Biochemist: The target is single-strand binding protein from Actinomycetes: MTIPTQMSLTGFIATAPQLTFGQNGVARLHTRVGVDQYRQETDGGWTKLDPTFHDLVMFHTRAERAYGRFQVGDQIIASGYVHEFERTRNGASEMREQFVAKRMGHDPDRTKYEIHRRQPDHTPEPPGPGATPPTLHAV

The starting nanobody is: QLQLVESGGGLVQAGGSMRLSCAASGSVGDYPAGWHRQAPGKQRELVAAIVDGGAYYDDSVKGRFTISRDNTKNTVYLQMNSLKVEDTAVYYCARMADEDSNEFDYWGQGTQVTVSS

How does it sit?

Structural biologist: Numbering sequentially along each chain, CDR3 rests M96 and F104 against target F53, while N102 hydrogen-bonds to that residue's backbone. Binder D98 and D100 pair with target arginines. CDR2 lies over target F12, A14, T15, V72 and G73, and framework R44 forms a salt bridge with target D50. All structures and effects on binding here are computed, not measured.

Biochemist: With that as the parent, what does Y56G do?

Structural biologist: Y56 in CDR2 lies against target F12 and G73. Glycine is strongly disfavored by the calculation, and the binder has no reliable placement. Lost packing and a looser backbone are plausible causes.

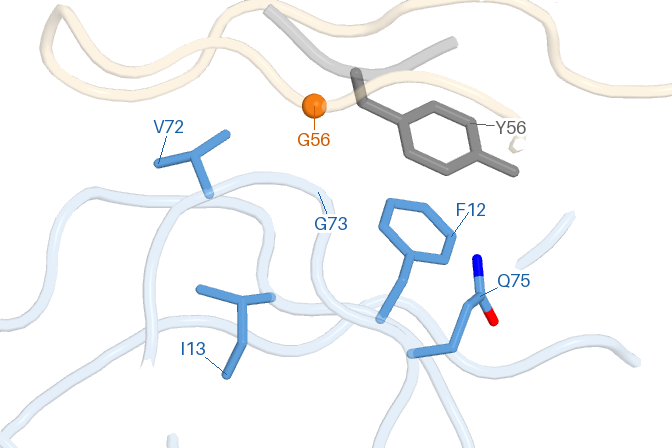
Y56G near target F12 and G73, with the old side chain gray, the new residue orange and target residues blue. In every panel, a dashed line is a polar contact in that particular model; a bond that most other predictions lack is treated as absent in the text.

Biochemist: What about E99F+D100Q in CDR3?

Structural biologist: E99 grazes target R32. D100 forms salt bridges with target R87 and R89, and backbone hydrogen bonds to target R32 and R96. Predicted binding is essentially unchanged. Q100 keeps the backbone bonds and hydrogen-bonds to target R87, while F99 adds a backbone bond to target R32, perhaps offsetting the lost charge pairs.

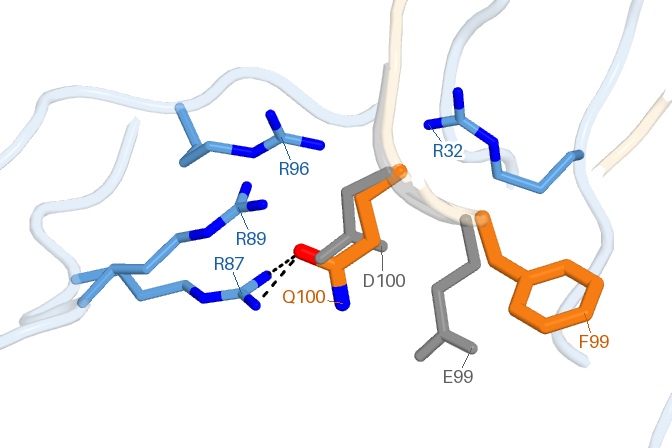
E99F+D100Q beside target R32, R87, R89 and R96.

Biochemist: And Y56V?

Structural biologist: This removes the ring covering target F12 and G73, and predicted binding stays about level. Valine still meets target F12, and framework Q43 gains contact with target L49. A modest hydrophobic side chain apparently suffices where glycine does not.

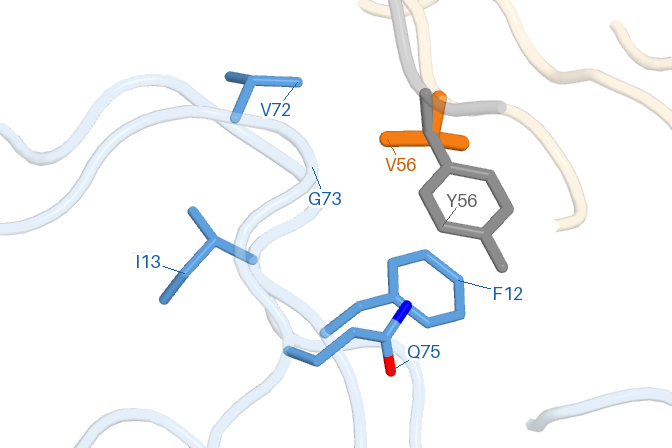
Y56V with target F12, V72 and G73.

Biochemist: How does M96A fare?

Structural biologist: M96 leans on target F53. With alanine, predicted binding is far weaker and no dependable pose emerges. Methionine's long nonpolar chain probably anchors CDR3 on the ring.

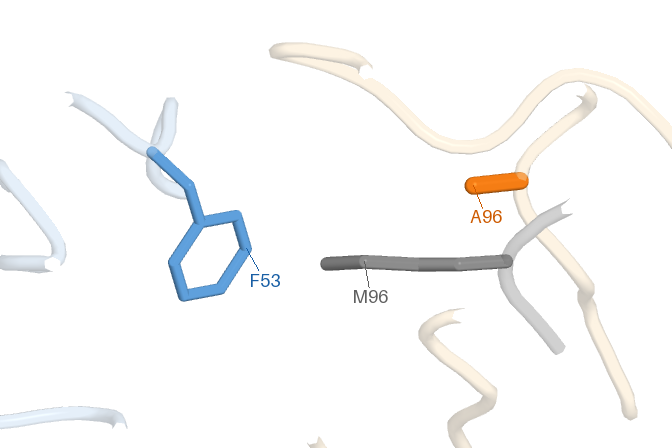
M96A next to target F53.

Biochemist: What happens with D98W+S101Y?

Structural biologist: D98 pairs with target R89, and the backbone of S101 bonds to target R32. The calculation strongly disfavors the pair and leaves the pose uncertain. Lost charge or added bulk could be responsible.

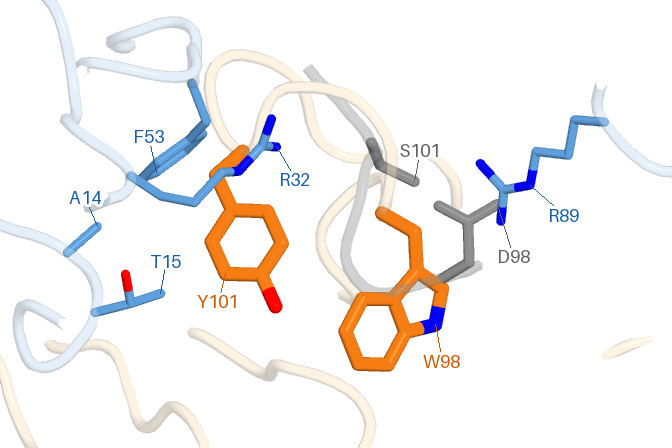
D98W+S101Y laid onto the parent's pose, near target R32, F53 and R89.

Biochemist: What about V51I in CDR2?

Structural biologist: V51 touches target A14 and V72. Predicted binding is stronger, and this becomes the parent. Isoleucine contacts target T15 and F53 instead, so its extra carbon seems to bring CDR2 to the ring that CDR3 already holds.

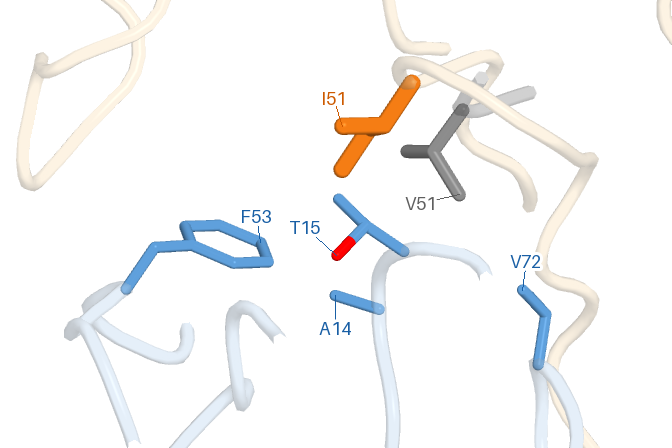
V51I among target A14, T15, F53 and V72.

Biochemist: And I51E?

Structural biologist: I51 sits against target T15 and F53. Glutamate is disfavored by the calculation. It keeps target T15 and bonds to the backbone of target A16, but loses the ring. The new bond probably cannot repay placing a charge in a largely nonpolar spot.

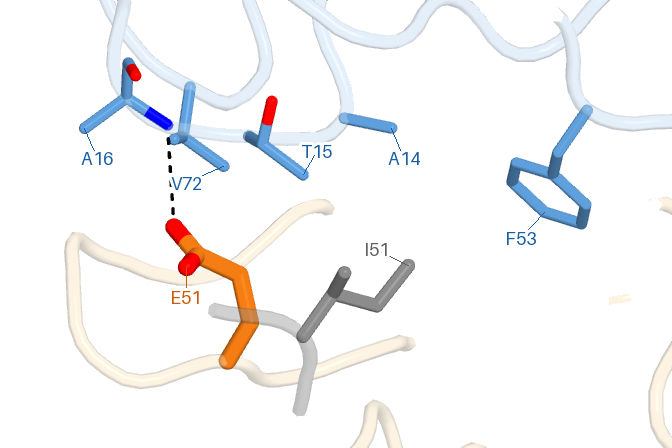
I51E with target T15, A16 and F53.

Biochemist: What does M96A+N102P do?

Structural biologist: Both residues hold target F53, M96 by packing and N102 by hydrogen bonds. Predicted binding is much weaker. Proline retains a backbone-to-backbone bond, but A96 has no stable contact. The salt bridges from binder R44 to target D50 and binder D100 to target R89 vanish, and the CDR3 aspartates approach target acids. M96A was damaging alone, so proline's share is unclear.

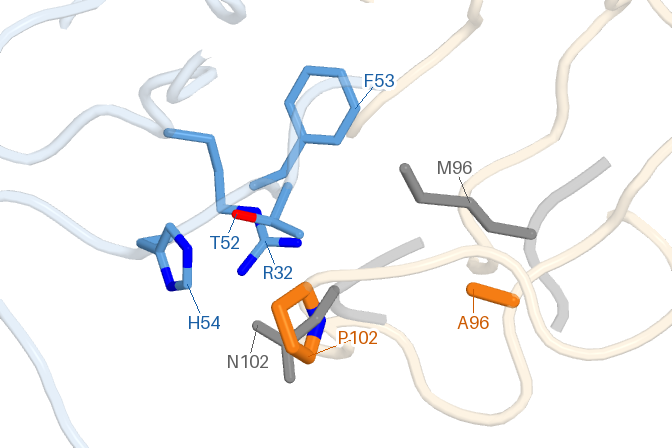
M96A+N102P around target F53 and H54.

Biochemist: How about D52I+D100E?

Structural biologist: In this parent D52 brushes target T15 and A16, while D100 pairs with target R87 and R89 and contacts target R96. The combination is heavily disfavored by the calculation. I52 remains peripheral, and E100 keeps both salt bridges but comes near target E94. Repulsion may contribute, though neither mutation is tested alone.

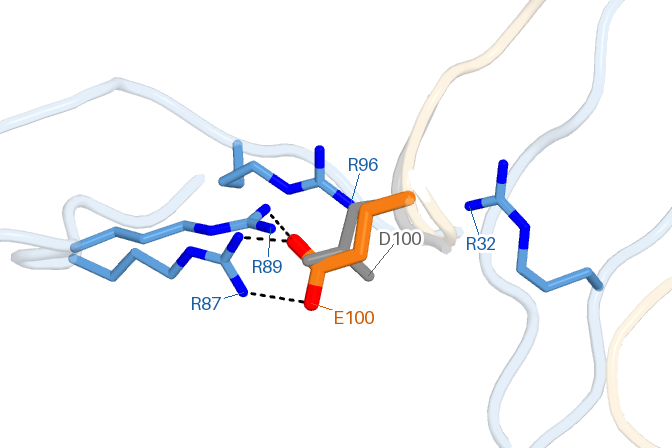
D100E among target R32, R87, R89 and R96.

Biochemist: And G53V+G54H in CDR2?

Structural biologist: Both glycines skim target V72, and G53 also target A16. There is little change in predicted binding. V53 finds no lasting partner, while H54 settles against target T15, A16 and V72. The contacts do not explain why that packing brings no gain.

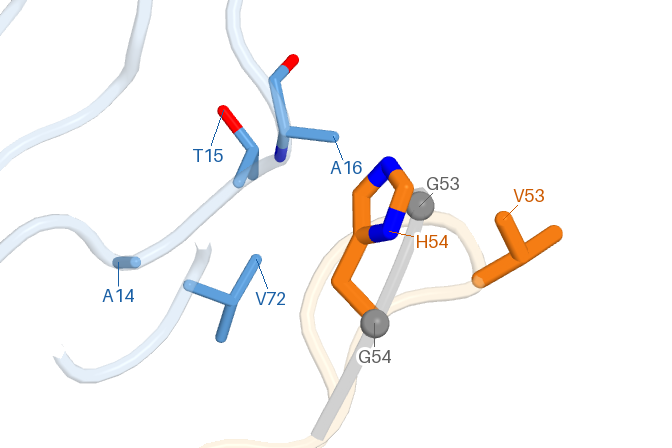
G53V+G54H near target T15, A16 and V72.

Biochemist: What does D58Y do?

Structural biologist: D58 in CDR2 only just reaches target K48. Predicted binding is about the same. Tyrosine makes equally slight contact, suggesting a position on the rim.

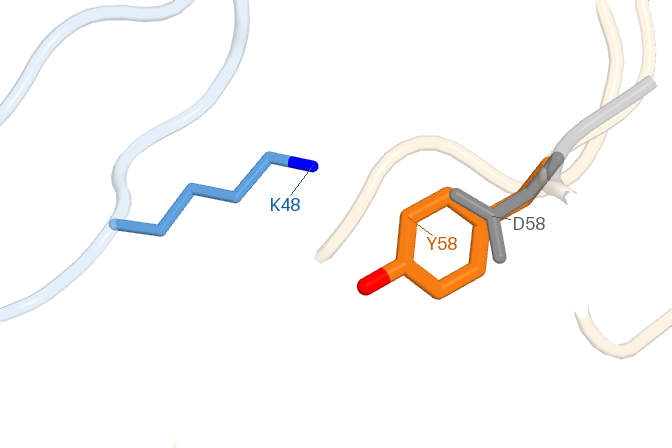
D58Y beside target K48.

Biochemist: What about A55T+M96A?

Structural biologist: A55 lightly touches target V72, and M96 rests on target F53. The calculation strongly disfavors this variant and finds no convincing pose. Losing methionine could account for that, so the trial says little about threonine.

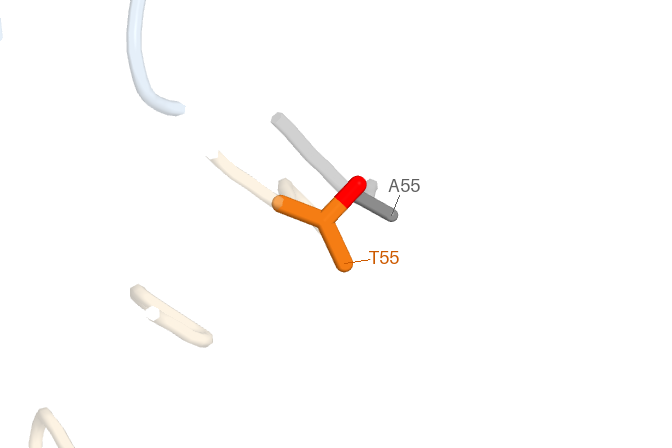
A55T, with no target residue close enough to draw.

Biochemist: And G54S+D100Y?

Structural biologist: G54 grazes target V72, and D100 engages target R87, R89 and R96. The pair is favored by the calculation and becomes the parent. S54 meets target T15 and hydrogen-bonds to the backbone of target A16. Y100 lies against target R87 and keeps the backbone bond to target R96. Binder D52, Y56 and N102 gain packing with target T15, V72 and H54, respectively. A small hydroxyl suits exposed backbone, and an aromatic ring suits arginine's flat end, so either mutation could be helping.

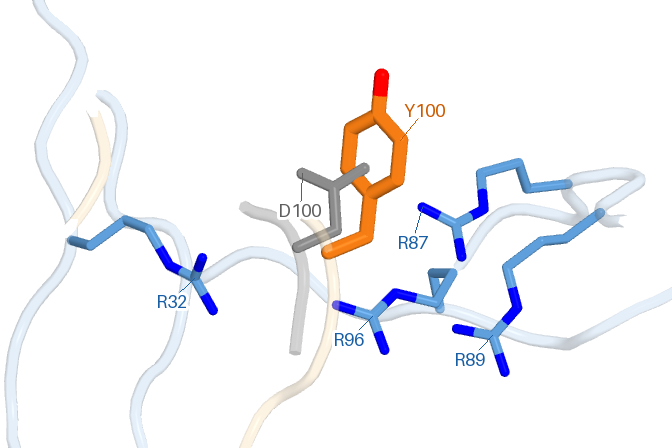
D100Y with target R87, R89 and R96.

Biochemist: How does S54T+D98I fare?

Structural biologist: S54 contacts target T15 and A16, while D98 packs and pairs with target R89. Predicted binding is far weaker, with no trustworthy pose. Isoleucine cannot form the salt bridge, a likely cost, although threonine's extra methyl might also crowd CDR2.

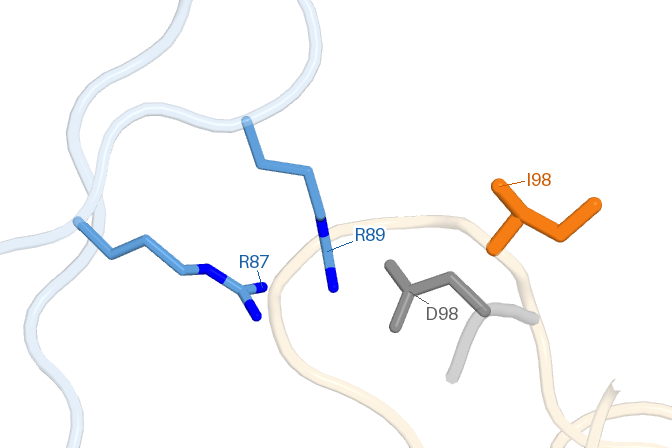
D98I laid onto the parent's pose, near target R87 and R89.

Biochemist: What about M96Y+F104W?

Structural biologist: Both old side chains press on target F53. Their replacement is strongly disfavored by the calculation. Y96 merely brushes target R32 and F53, and W104 has no consistent contact. Binder R44 loses its salt bridge to target D50, and binder Y56 loses target V72 and G73. The larger rings may push the binder out of position.

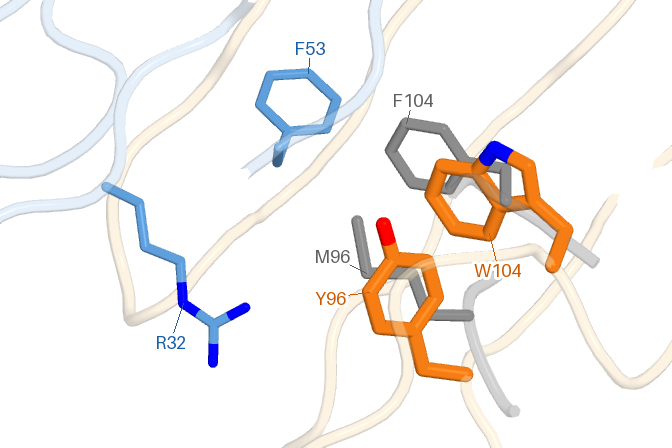
M96Y+F104W beside target R32 and F53.

Biochemist: And I51V+D98G?

Structural biologist: I51 now contacts target T15, R32 and F53, and D98 holds target R89. Predicted binding becomes much weaker. V51 retains only target T15, G98 has no stable partner, and binder E99 loses its backbone bond to target R32. Valine was already less favored than isoleucine, and glycine may add to the cost by removing charge and loosening CDR3.

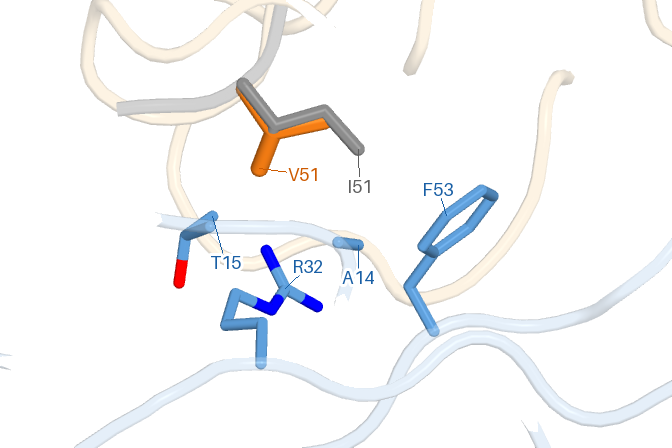
I51V with target T15, R32 and F53.

Biochemist: What happens with Y56R+F104Y?

Structural biologist: Y56 covers target F12, V72 and G73, and F104 meets target F53. The calculation disfavors this by a wide margin, leaving the placement unresolved. Both mutations add polarity at nonpolar contacts, and either might be to blame.

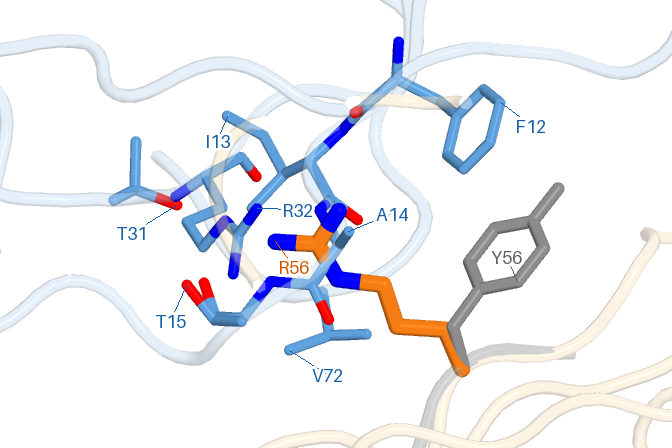
Y56R laid onto the parent's pose, near target F12 and V72.

Biochemist: How about I51L?

Structural biologist: Isoleucine touches target T15, R32 and F53. Predicted binding hardly moves, and the parent stays. Leucine keeps only target F53, which suggests that this contact matters most, since valine and glutamate both lack it.

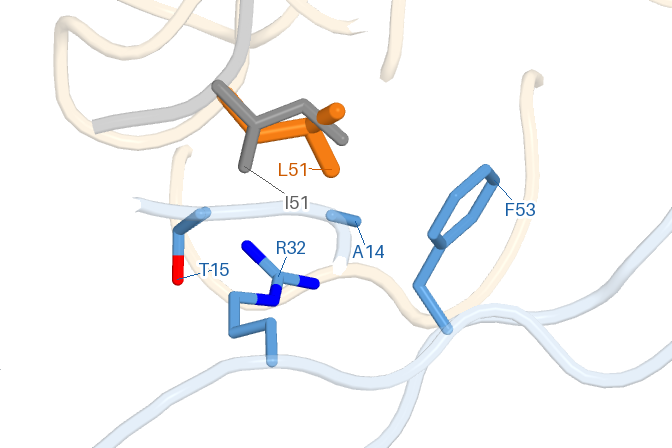
I51L among target T15, R32 and F53.

Biochemist: Which design ranks highest overall?

Structural biologist: The one carrying V51I+G54S+D100Y. Its predicted binding is far stronger than the starting design's, and its interface is modelled with confidence.

Its sequence is: QLQLVESGGGLVQAGGSMRLSCAASGSVGDYPAGWHRQAPGKQRELVAAIIDGSAYYDDSVKGRFTISRDNTKNTVYLQMNSLKVEDTAVYYCARMADEYSNEFDYWGQGTQVTVSS

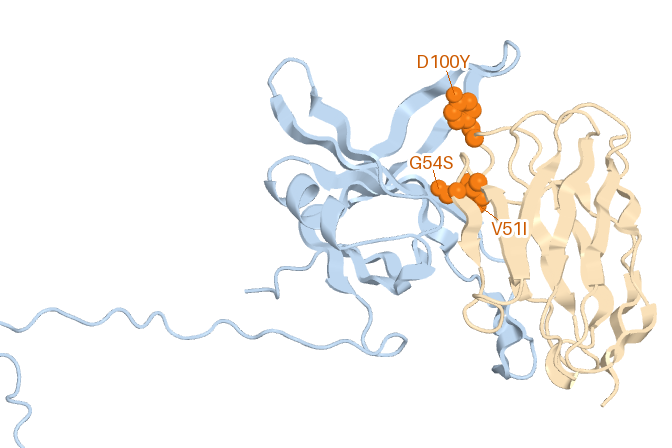
The whole final complex, with the target pale blue, the binder pale orange and the side chains of V51I+G54S+D100Y as orange spheres.

Biochemist: What does this target want from a binder?

Structural biologist: The predictions favor nonpolar packing around target F53, with methionine at binder position 96 and isoleucine or leucine at 51. F104 and the hydrogen bonds of N102 complete that cluster, though neither is varied alone. Against target F12, binder position 56 does well with tyrosine or valine.

Among the polar contacts, they favor keeping binder D98 opposite target R89, as every variant replacing it fares much worse, albeit always alongside another mutation. Binder position 100 need not be acidic. Tyrosine there is favored together with serine at 54, which reaches the backbone of target A16.

In the binder, the predictions argue against alanine at 96, glycine at 56 and glutamate at 51. With less certainty about the individual mutations, they also discourage larger rings at 96 and 104, arginine at 56, and a longer acid at 100 that approaches target E94.